# Fitting a nanobody to a chemoreceptor zinc-binding domain

The surface this nanobody covers is mostly helical, with loops along its edges, and it mixes small and hydrophobic residues with polar and charged ones. It belongs to a chemoreceptor zinc-binding domain-containing protein from a Bryobacteraceae bacterium.

Target sequence: MDAKVMAKRSELVSMVRRAISSHIRWRAYAQGLVAGVPVTEDKLPVAHTECRFGKWYFGEGMSAFGHLQIFKDIQGPHETLHAVYAQIHELVSRQRLAEAEAKLAQLTAISRTLIEQLELLEAEVGSR

Starting nanobody: EVQLQASGGGLVQAGGSLRLSCAASGSNIIVPEMAWYRQSPGKERELVAKSYLGRTTYADSVKGRFTISNDAAKNTVDLQMNSLKPEDTAVYYCNAKLYRLVGGTLTRGDVWGQGTQVTVSS

All structures here are computed, and each change in binding is a model's judgment of the interface, not a measurement. Residues are numbered sequentially along each chain, not by an antibody scheme. Each mutant is made from, and compared with, the working design, meaning the best so far.

## 1. Y99D/L101I

What happens when Y99D/L101I puts an acid and a β-branched side chain into the binder's CDR3 loop?

Prediction: The mutant ranks worse than the start. Binder Tyr99 originally lies against target Gly76 and Thr80, and binder Leu101 against target Ala109. After the swaps, the nanobody cannot be placed reliably. Losing the ring is a plausible cause, but the two effects cannot be separated.

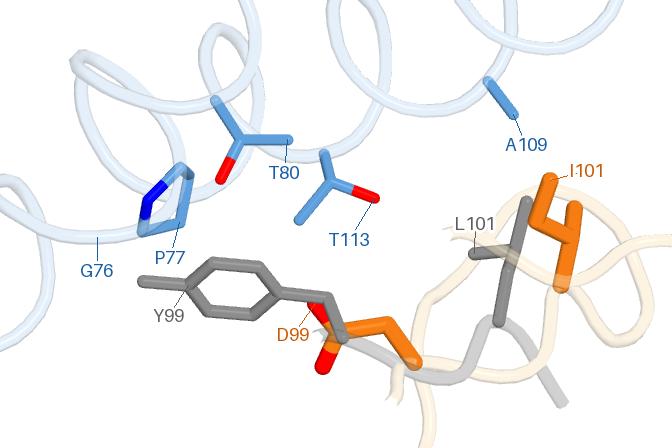
Y99D/L101I near target Gly76, Thr80 and Ala109, with old side chains in gray, new ones in orange and target residues in blue. The close-ups each come from a single predicted structure, whose polar contacts are dashed; a bond that most other predictions lack is treated as absent in the text.

## 2. Y52F/L101F

How does the binder fare with Y52F/L101F, which removes a hydroxyl in CDR2 and adds a ring in CDR3?

Prediction: These swaps are expected to hurt. Phenylalanine cannot make the hydrogen bond from binder Tyr52 to target Glu79, and it may fit less well than leucine beside target Ala109. Both explanations are inferences, since the mutant's modelled position is uncertain.

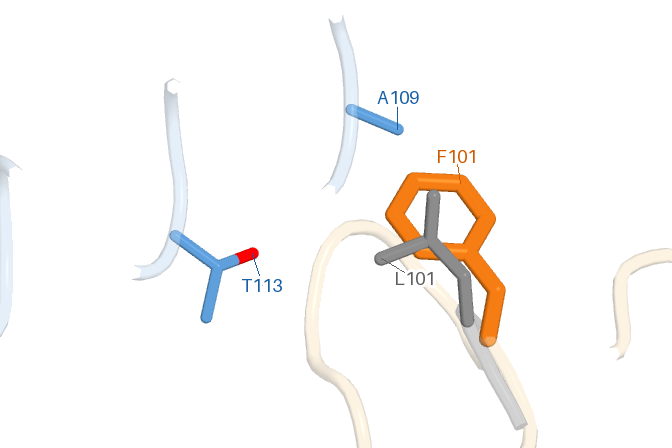
L101F beside target Ala109 and Thr113, with the mutant laid onto the earlier design's pose.

## 3. P32F/L101W

What do two large aromatics, P32F/L101W, do in CDR1 and CDR3?

Prediction: Binding is predicted to weaken. Binder Pro32 only grazes target Thr80 in the working design, while binder Leu101 rests on target Ala109. No dependable arrangement emerges for the mutant, so contacts cannot show which ring is responsible.

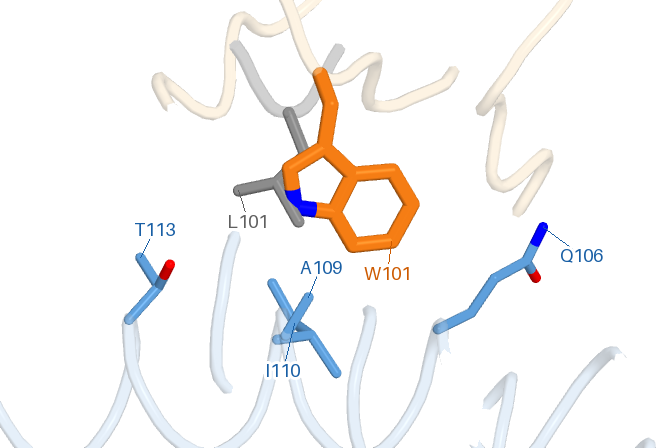
L101W with target Gln106, Ala109, Ile110 and Thr113.

## 4. E33D/G104N

E33D/G104N shortens an acid in CDR1 and gives a CDR3 glycine a side chain. Which way does binding move?

Prediction: This mutant is predicted to bind better, and it becomes the working design. Binder Gly104 only skims target Thr113 and Glu116, whereas Asn104 has a backbone hydrogen bond with that threonine. Binder position 33 has no lasting contact in either form.

Elsewhere, binder Asn28 and Tyr99 gain hydrogen bonds to target Gln106 and Glu79, respectively. Binder Ile30 replaces Leu106 against target Ile110, and binder Tyr52 stops packing against target Glu79. The gain may come from this wider resettling, with neither swap isolated.

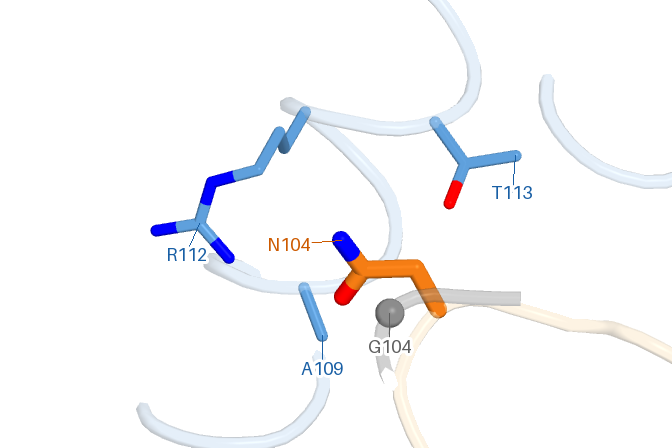
G104N beside target Ala109, Arg112 and Thr113.

## 5. P32V/G54L

What follows when P32V/G54L replaces a CDR1 proline and a CDR2 glycine with branched hydrophobic residues?

Prediction: The pair ranks far better and is carried forward. Binder Val32 settles against target Glu79 and Ala83, which proline hardly reaches, while binder Leu54 finds no consistent partner in this model. Binder Val31 gains a backbone hydrogen bond with target Gln87, and binder Arg108 a salt bridge with target Glu79, although the hydrogen bonds from binder Asn28, Tyr52 and Asn104 disappear.

Removing proline's backbone constraint may let CDR1 sit closer to the helix, but G54L could also contribute.

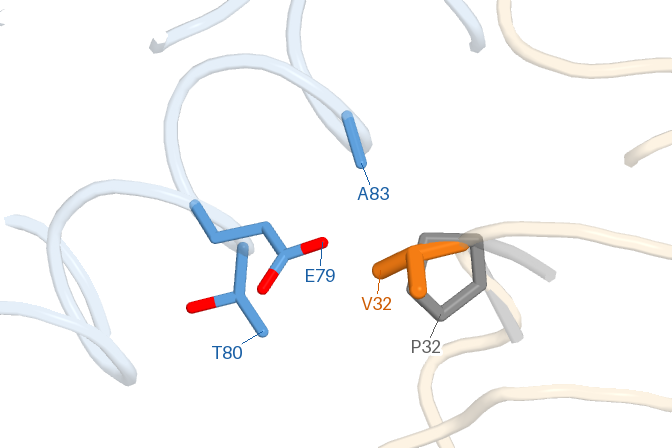
P32V with target Glu79, Thr80 and Ala83.

## 6. L53F/R108E

How does L53F/R108E, a larger CDR2 side chain paired with a CDR3 charge reversal, compare?

Prediction: It ranks worse. Binder Phe53 keeps leucine's contacts with target Ala47 and Ala83 and adds Val46, His82 and Ala86. Binder Glu108, however, loses arginine's salt bridge to target Glu79, which pairs with binder Lys97 instead. The charge reversal may cost more than the broader packing returns.

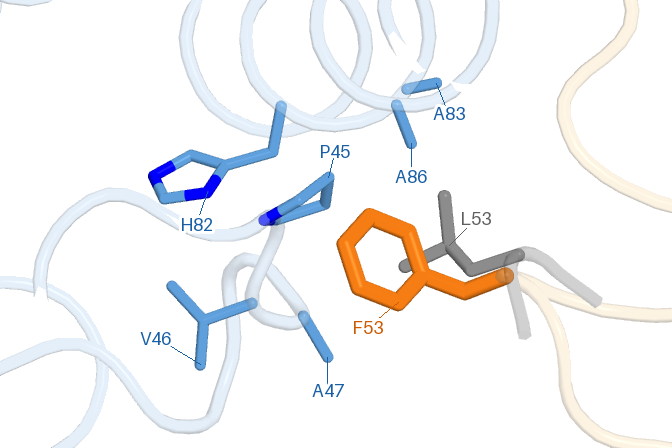
L53F among target Val46, Ala47, His82, Ala83 and Ala86.

## 7. I30L/Y99M

What is the effect of I30L/Y99M, which moves a branch in CDR1 and trades a CDR3 ring for a flexible chain?

Prediction: The mutant is predicted to bind worse. Binder Leu30 touches the same target residues as isoleucine: Thr80, Val84, Gln106 and Ile110. Binder Met99 still covers target Gly76 and Thr80 but gives up tyrosine's packing and hydrogen bond with Glu79. That loss may explain the result, even though binder Tyr52 regains its own bond to the acid.

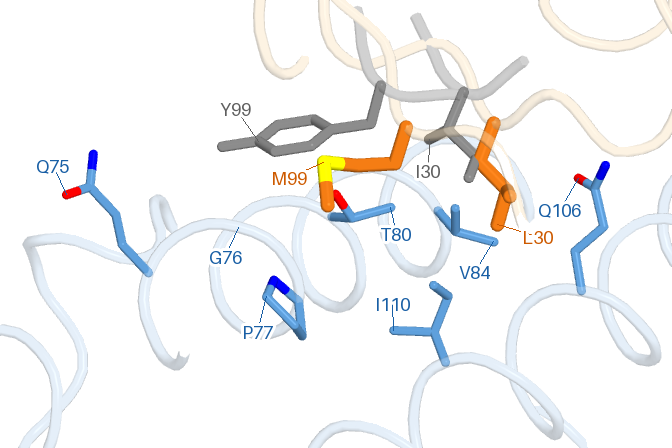
I30L/Y99M with target Gly76, Thr80, Val84, Gln106 and Ile110.

## 8. T56I/L106F

T56I/L106F makes CDR2 more hydrophobic and puts a ring in CDR3. How does it rank?

Prediction: It ranks better, and both swaps join the working design. Binder Leu106 meets target Pro77 and Thr80, while Phe106 also reaches Gly76, Ile110 and Thr113, spanning two helical stretches. Binder position 56 has no persistent contact before or after, and binder Ile29 loses its backbone hydrogen bond with target Gln106. The ring's wider reach is a likely contributor, though it is not tested alone.

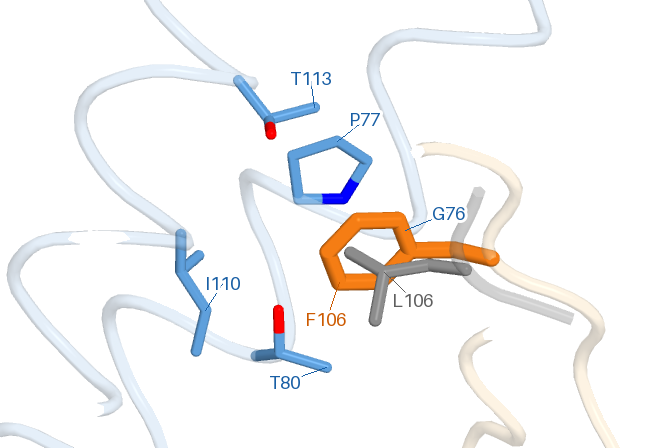
L106F with target Gly76, Pro77, Thr80, Ile110 and Thr113.

## 9. L53I/N104G

What comes of L53I/N104G, which reshapes a CDR2 side chain and restores a CDR3 glycine?

Prediction: Binding is expected to stay about the same, so the working design stands. Binder Ile53 adds target Val46, His82 and Ala83 to leucine's contact with Ala47, without evident benefit. Binder Asn104 now only brushes target Thr113 and Glu116, so there may be little to lose when glycine lets go of them.

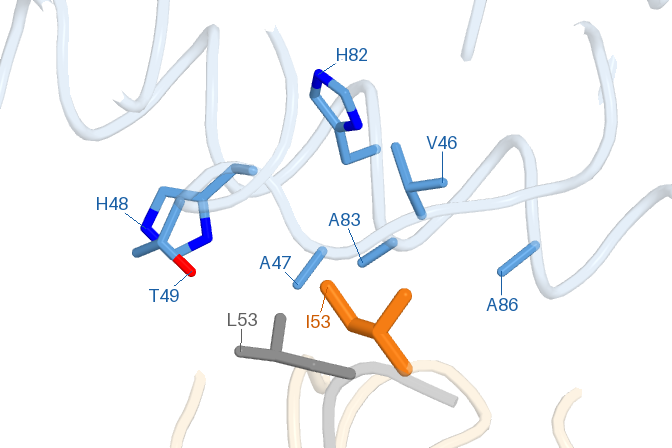
L53I near target Val46, Ala47, His82 and Ala83.

## 10. L53G/F106Y

How does the binder respond when L53G/F106Y removes a CDR2 side chain and adds a hydroxyl in CDR3?

Prediction: The ranking hardly moves, and neither swap is kept. Binder Gly53 gives up target Ala47 and just grazes Ala86. Binder Tyr106 holds target Gly76, Pro77 and Thr80 but not Ile110 or Thr113. New contacts may compensate: binder Tyr52 leans on target Ala47, and binder Asn70 has a backbone hydrogen bond with target Arg94.

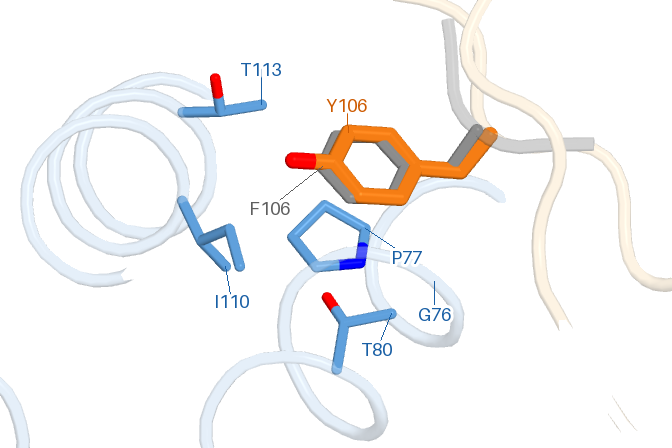
F106Y beside target Gly76, Pro77, Thr80, Ile110 and Thr113.

## 11. N104P/F106H

What does N104P/F106H do by giving CDR3 a stiffer backbone and a smaller, polar ring?

Prediction: It is predicted to weaken binding sharply. Binder His106 retains only target Thr113 from phenylalanine's patch, and binder Pro104 loses asparagine's faint contacts. Binder Tyr99 also loses its hydrogen bond to target Glu79, while binder Ile30 and Val32 part from target Ile110 and Ala83, despite some gains elsewhere. Histidine may be too polar for this patch, and proline may distort the loop.

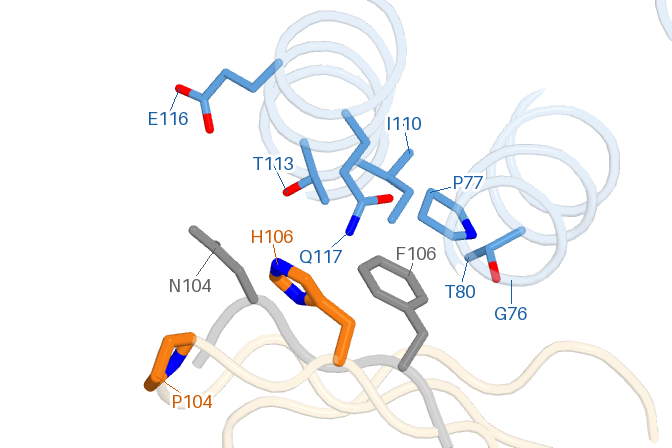
N104P/F106H with target Gly76, Pro77, Thr80, Ile110, Thr113 and Glu116.

## 12. I30L/F106V

I30L/F106V changes side-chain shape in CDR1 and CDR3 while keeping both sites hydrophobic. What is the result?

Prediction: The mutant ranks far worse. In the working design, binder Ile30 and Phe106 both press against target Thr80 and Ile110. The mutant has no trustworthy placement, but valine may be too short to cover this area, and the two swaps may disturb the same patch together.

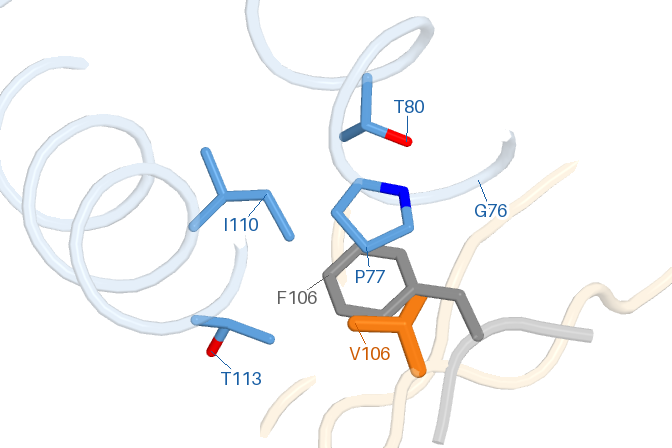
F106V near target Gly76, Pro77, Thr80, Ile110 and Thr113.

## 13. Y99L/F106Q

What if Y99L/F106Q exchanges two CDR3 rings for an aliphatic chain and an amide?

Prediction: The swaps are expected to hurt greatly. Binder Tyr99 and Phe106 share target Gly76 and Thr80, and the tyrosine hydrogen-bonds to target Glu79. Leucine cannot supply that side-chain bond, and glutamine offers less nonpolar surface. This reasoning rests on chemistry, as the modelled complex is too uncertain to read.

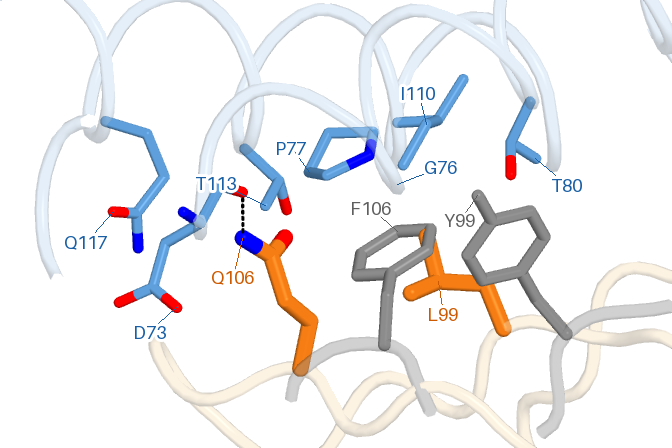
Y99L/F106Q with target Gly76, Pro77, Thr80, Ile110 and Thr113.

## 14. V31I/F106L

Where does V31I/F106L land, with a larger CDR1 side chain and leucine back in CDR3?

Prediction: It ranks about level with the working design and is not adopted. Binder Ile31 keeps valine's backbone hydrogen bond with target Gln87, while binder Leu106 covers only target Pro77 and Thr80. Binder Ile29 regains its bond to target Gln106, but binder Val32 leaves target Ala83 and binder Arg108 loses its salt bridge. The contacts do not readily explain the tie, which cautions against treating phenylalanine or the salt bridge as essential.

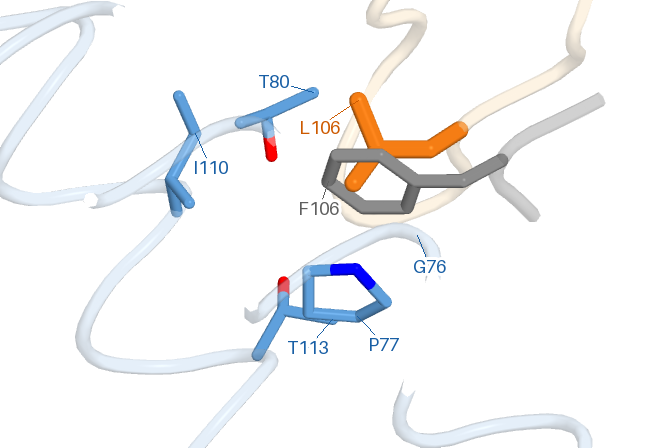
F106L beside target Gly76, Pro77, Thr80, Ile110 and Thr113.

## 15. Y52L/L53F

What happens when Y52L/L53F shifts the aromatic ring one place along CDR2?

Prediction: Little change in binding is predicted, and the working design stays. Binder Tyr52 has only a light touch on target His48 and Glu79, and binder Leu52 has no regular partner. Binder position 53 moves from target Ala47 to Gln87. This part of CDR2 appears to tolerate several arrangements.

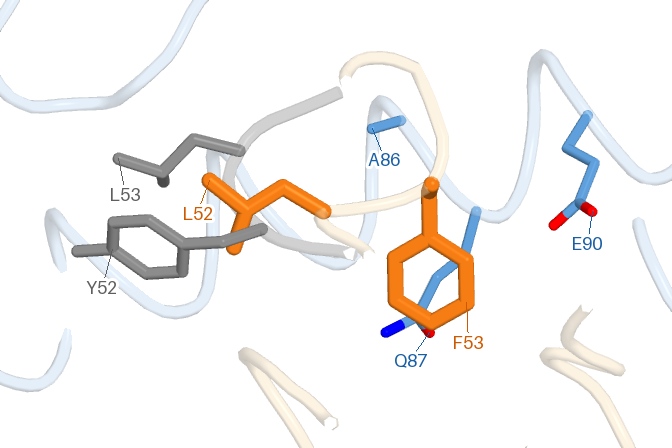
Y52L/L53F near target Ala86, Gln87 and Glu90, with the old binder laid onto the new pose.

## 16. L54S/F106Y

How do two new hydroxyls, from L54S/F106Y in CDR2 and CDR3, affect the binder?

Prediction: The mutant is predicted to bind about as well, and it is not carried forward. Binder Leu54 touches target Pro45 in the working design, a contact that serine drops. Binder Tyr106 again keeps target Gly76, Pro77 and Thr80 while releasing Ile110 and Thr113, suggesting that the retained part of the patch matters more.

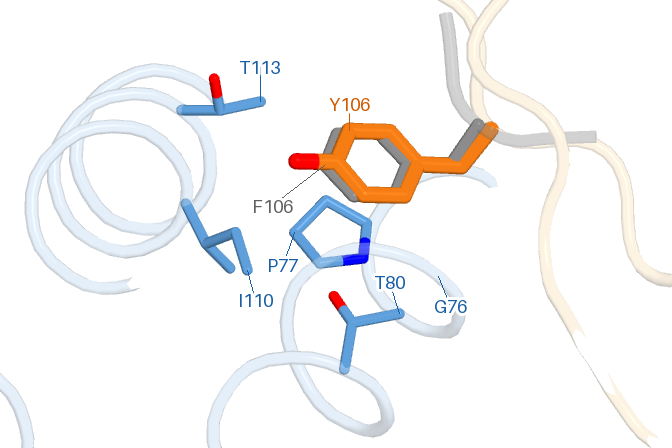
F106Y with target Gly76, Pro77, Thr80, Ile110 and Thr113.

## What this target wants from a binder

The best design is mutant 8, which carries P32V/E33D/G54L/T56I/G104N/L106F. It ranks far better than the start, and its interface is predicted with confidence.

Final nanobody: EVQLQASGGGLVQAGGSLRLSCAASGSNIIVVDMAWYRQSPGKERELVAKSYLLRITYADSVKGRFTISNDAAKNTVDLQMNSLKPEDTAVYYCNAKLYRLVGNTFTRGDVWGQGTQVTVSS

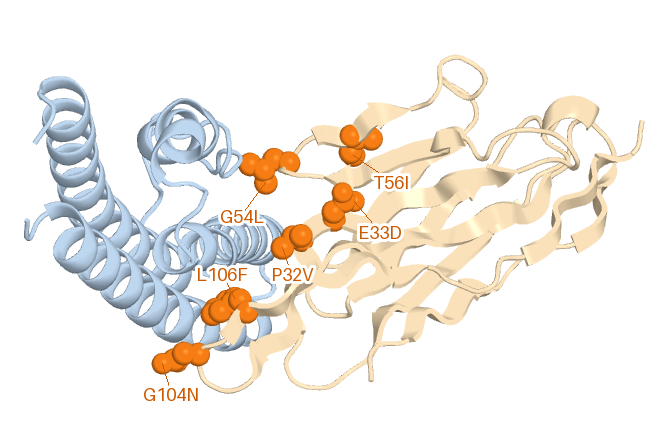
The whole final complex, with the target in pale blue, the binder in pale orange and side chains that differ from the start as orange spheres.

The predictions favor nonpolar packing around target Thr80, supplied by binder Ile30, Val32, Tyr99 and Phe106. Binder position 106 suits a sizeable hydrophobic side chain covering target Pro77 and Thr80: mutants with phenylalanine, tyrosine or leucine can rank alike, whereas those with histidine, valine or glutamine rank far worse. Tyrosine is favored at binder position 99, where it combines packing with a hydrogen bond to target Glu79. That acid also meets the compact binder Val32 and the positive binder Arg108.

Further support comes from binder Val31, through a backbone bond with target Gln87, and from the framework, where no swaps are tested. There, binder Asp71 pairs with target Arg96, binder Ala72 meets target Gln87 and Lys103, and binder Ala73 rests on target Glu99. Binder positions 52 to 54 are permissive in the best design, and extra contacts at 53 bring no predicted gain.

Because every mutant pairs two swaps, conclusions about single positions remain inferences. With that caution, the predictions argue against replacing binder Tyr99 or Leu101, putting leucine at 30, reversing the charge at 108, or placing a short or strongly polar side chain at 106.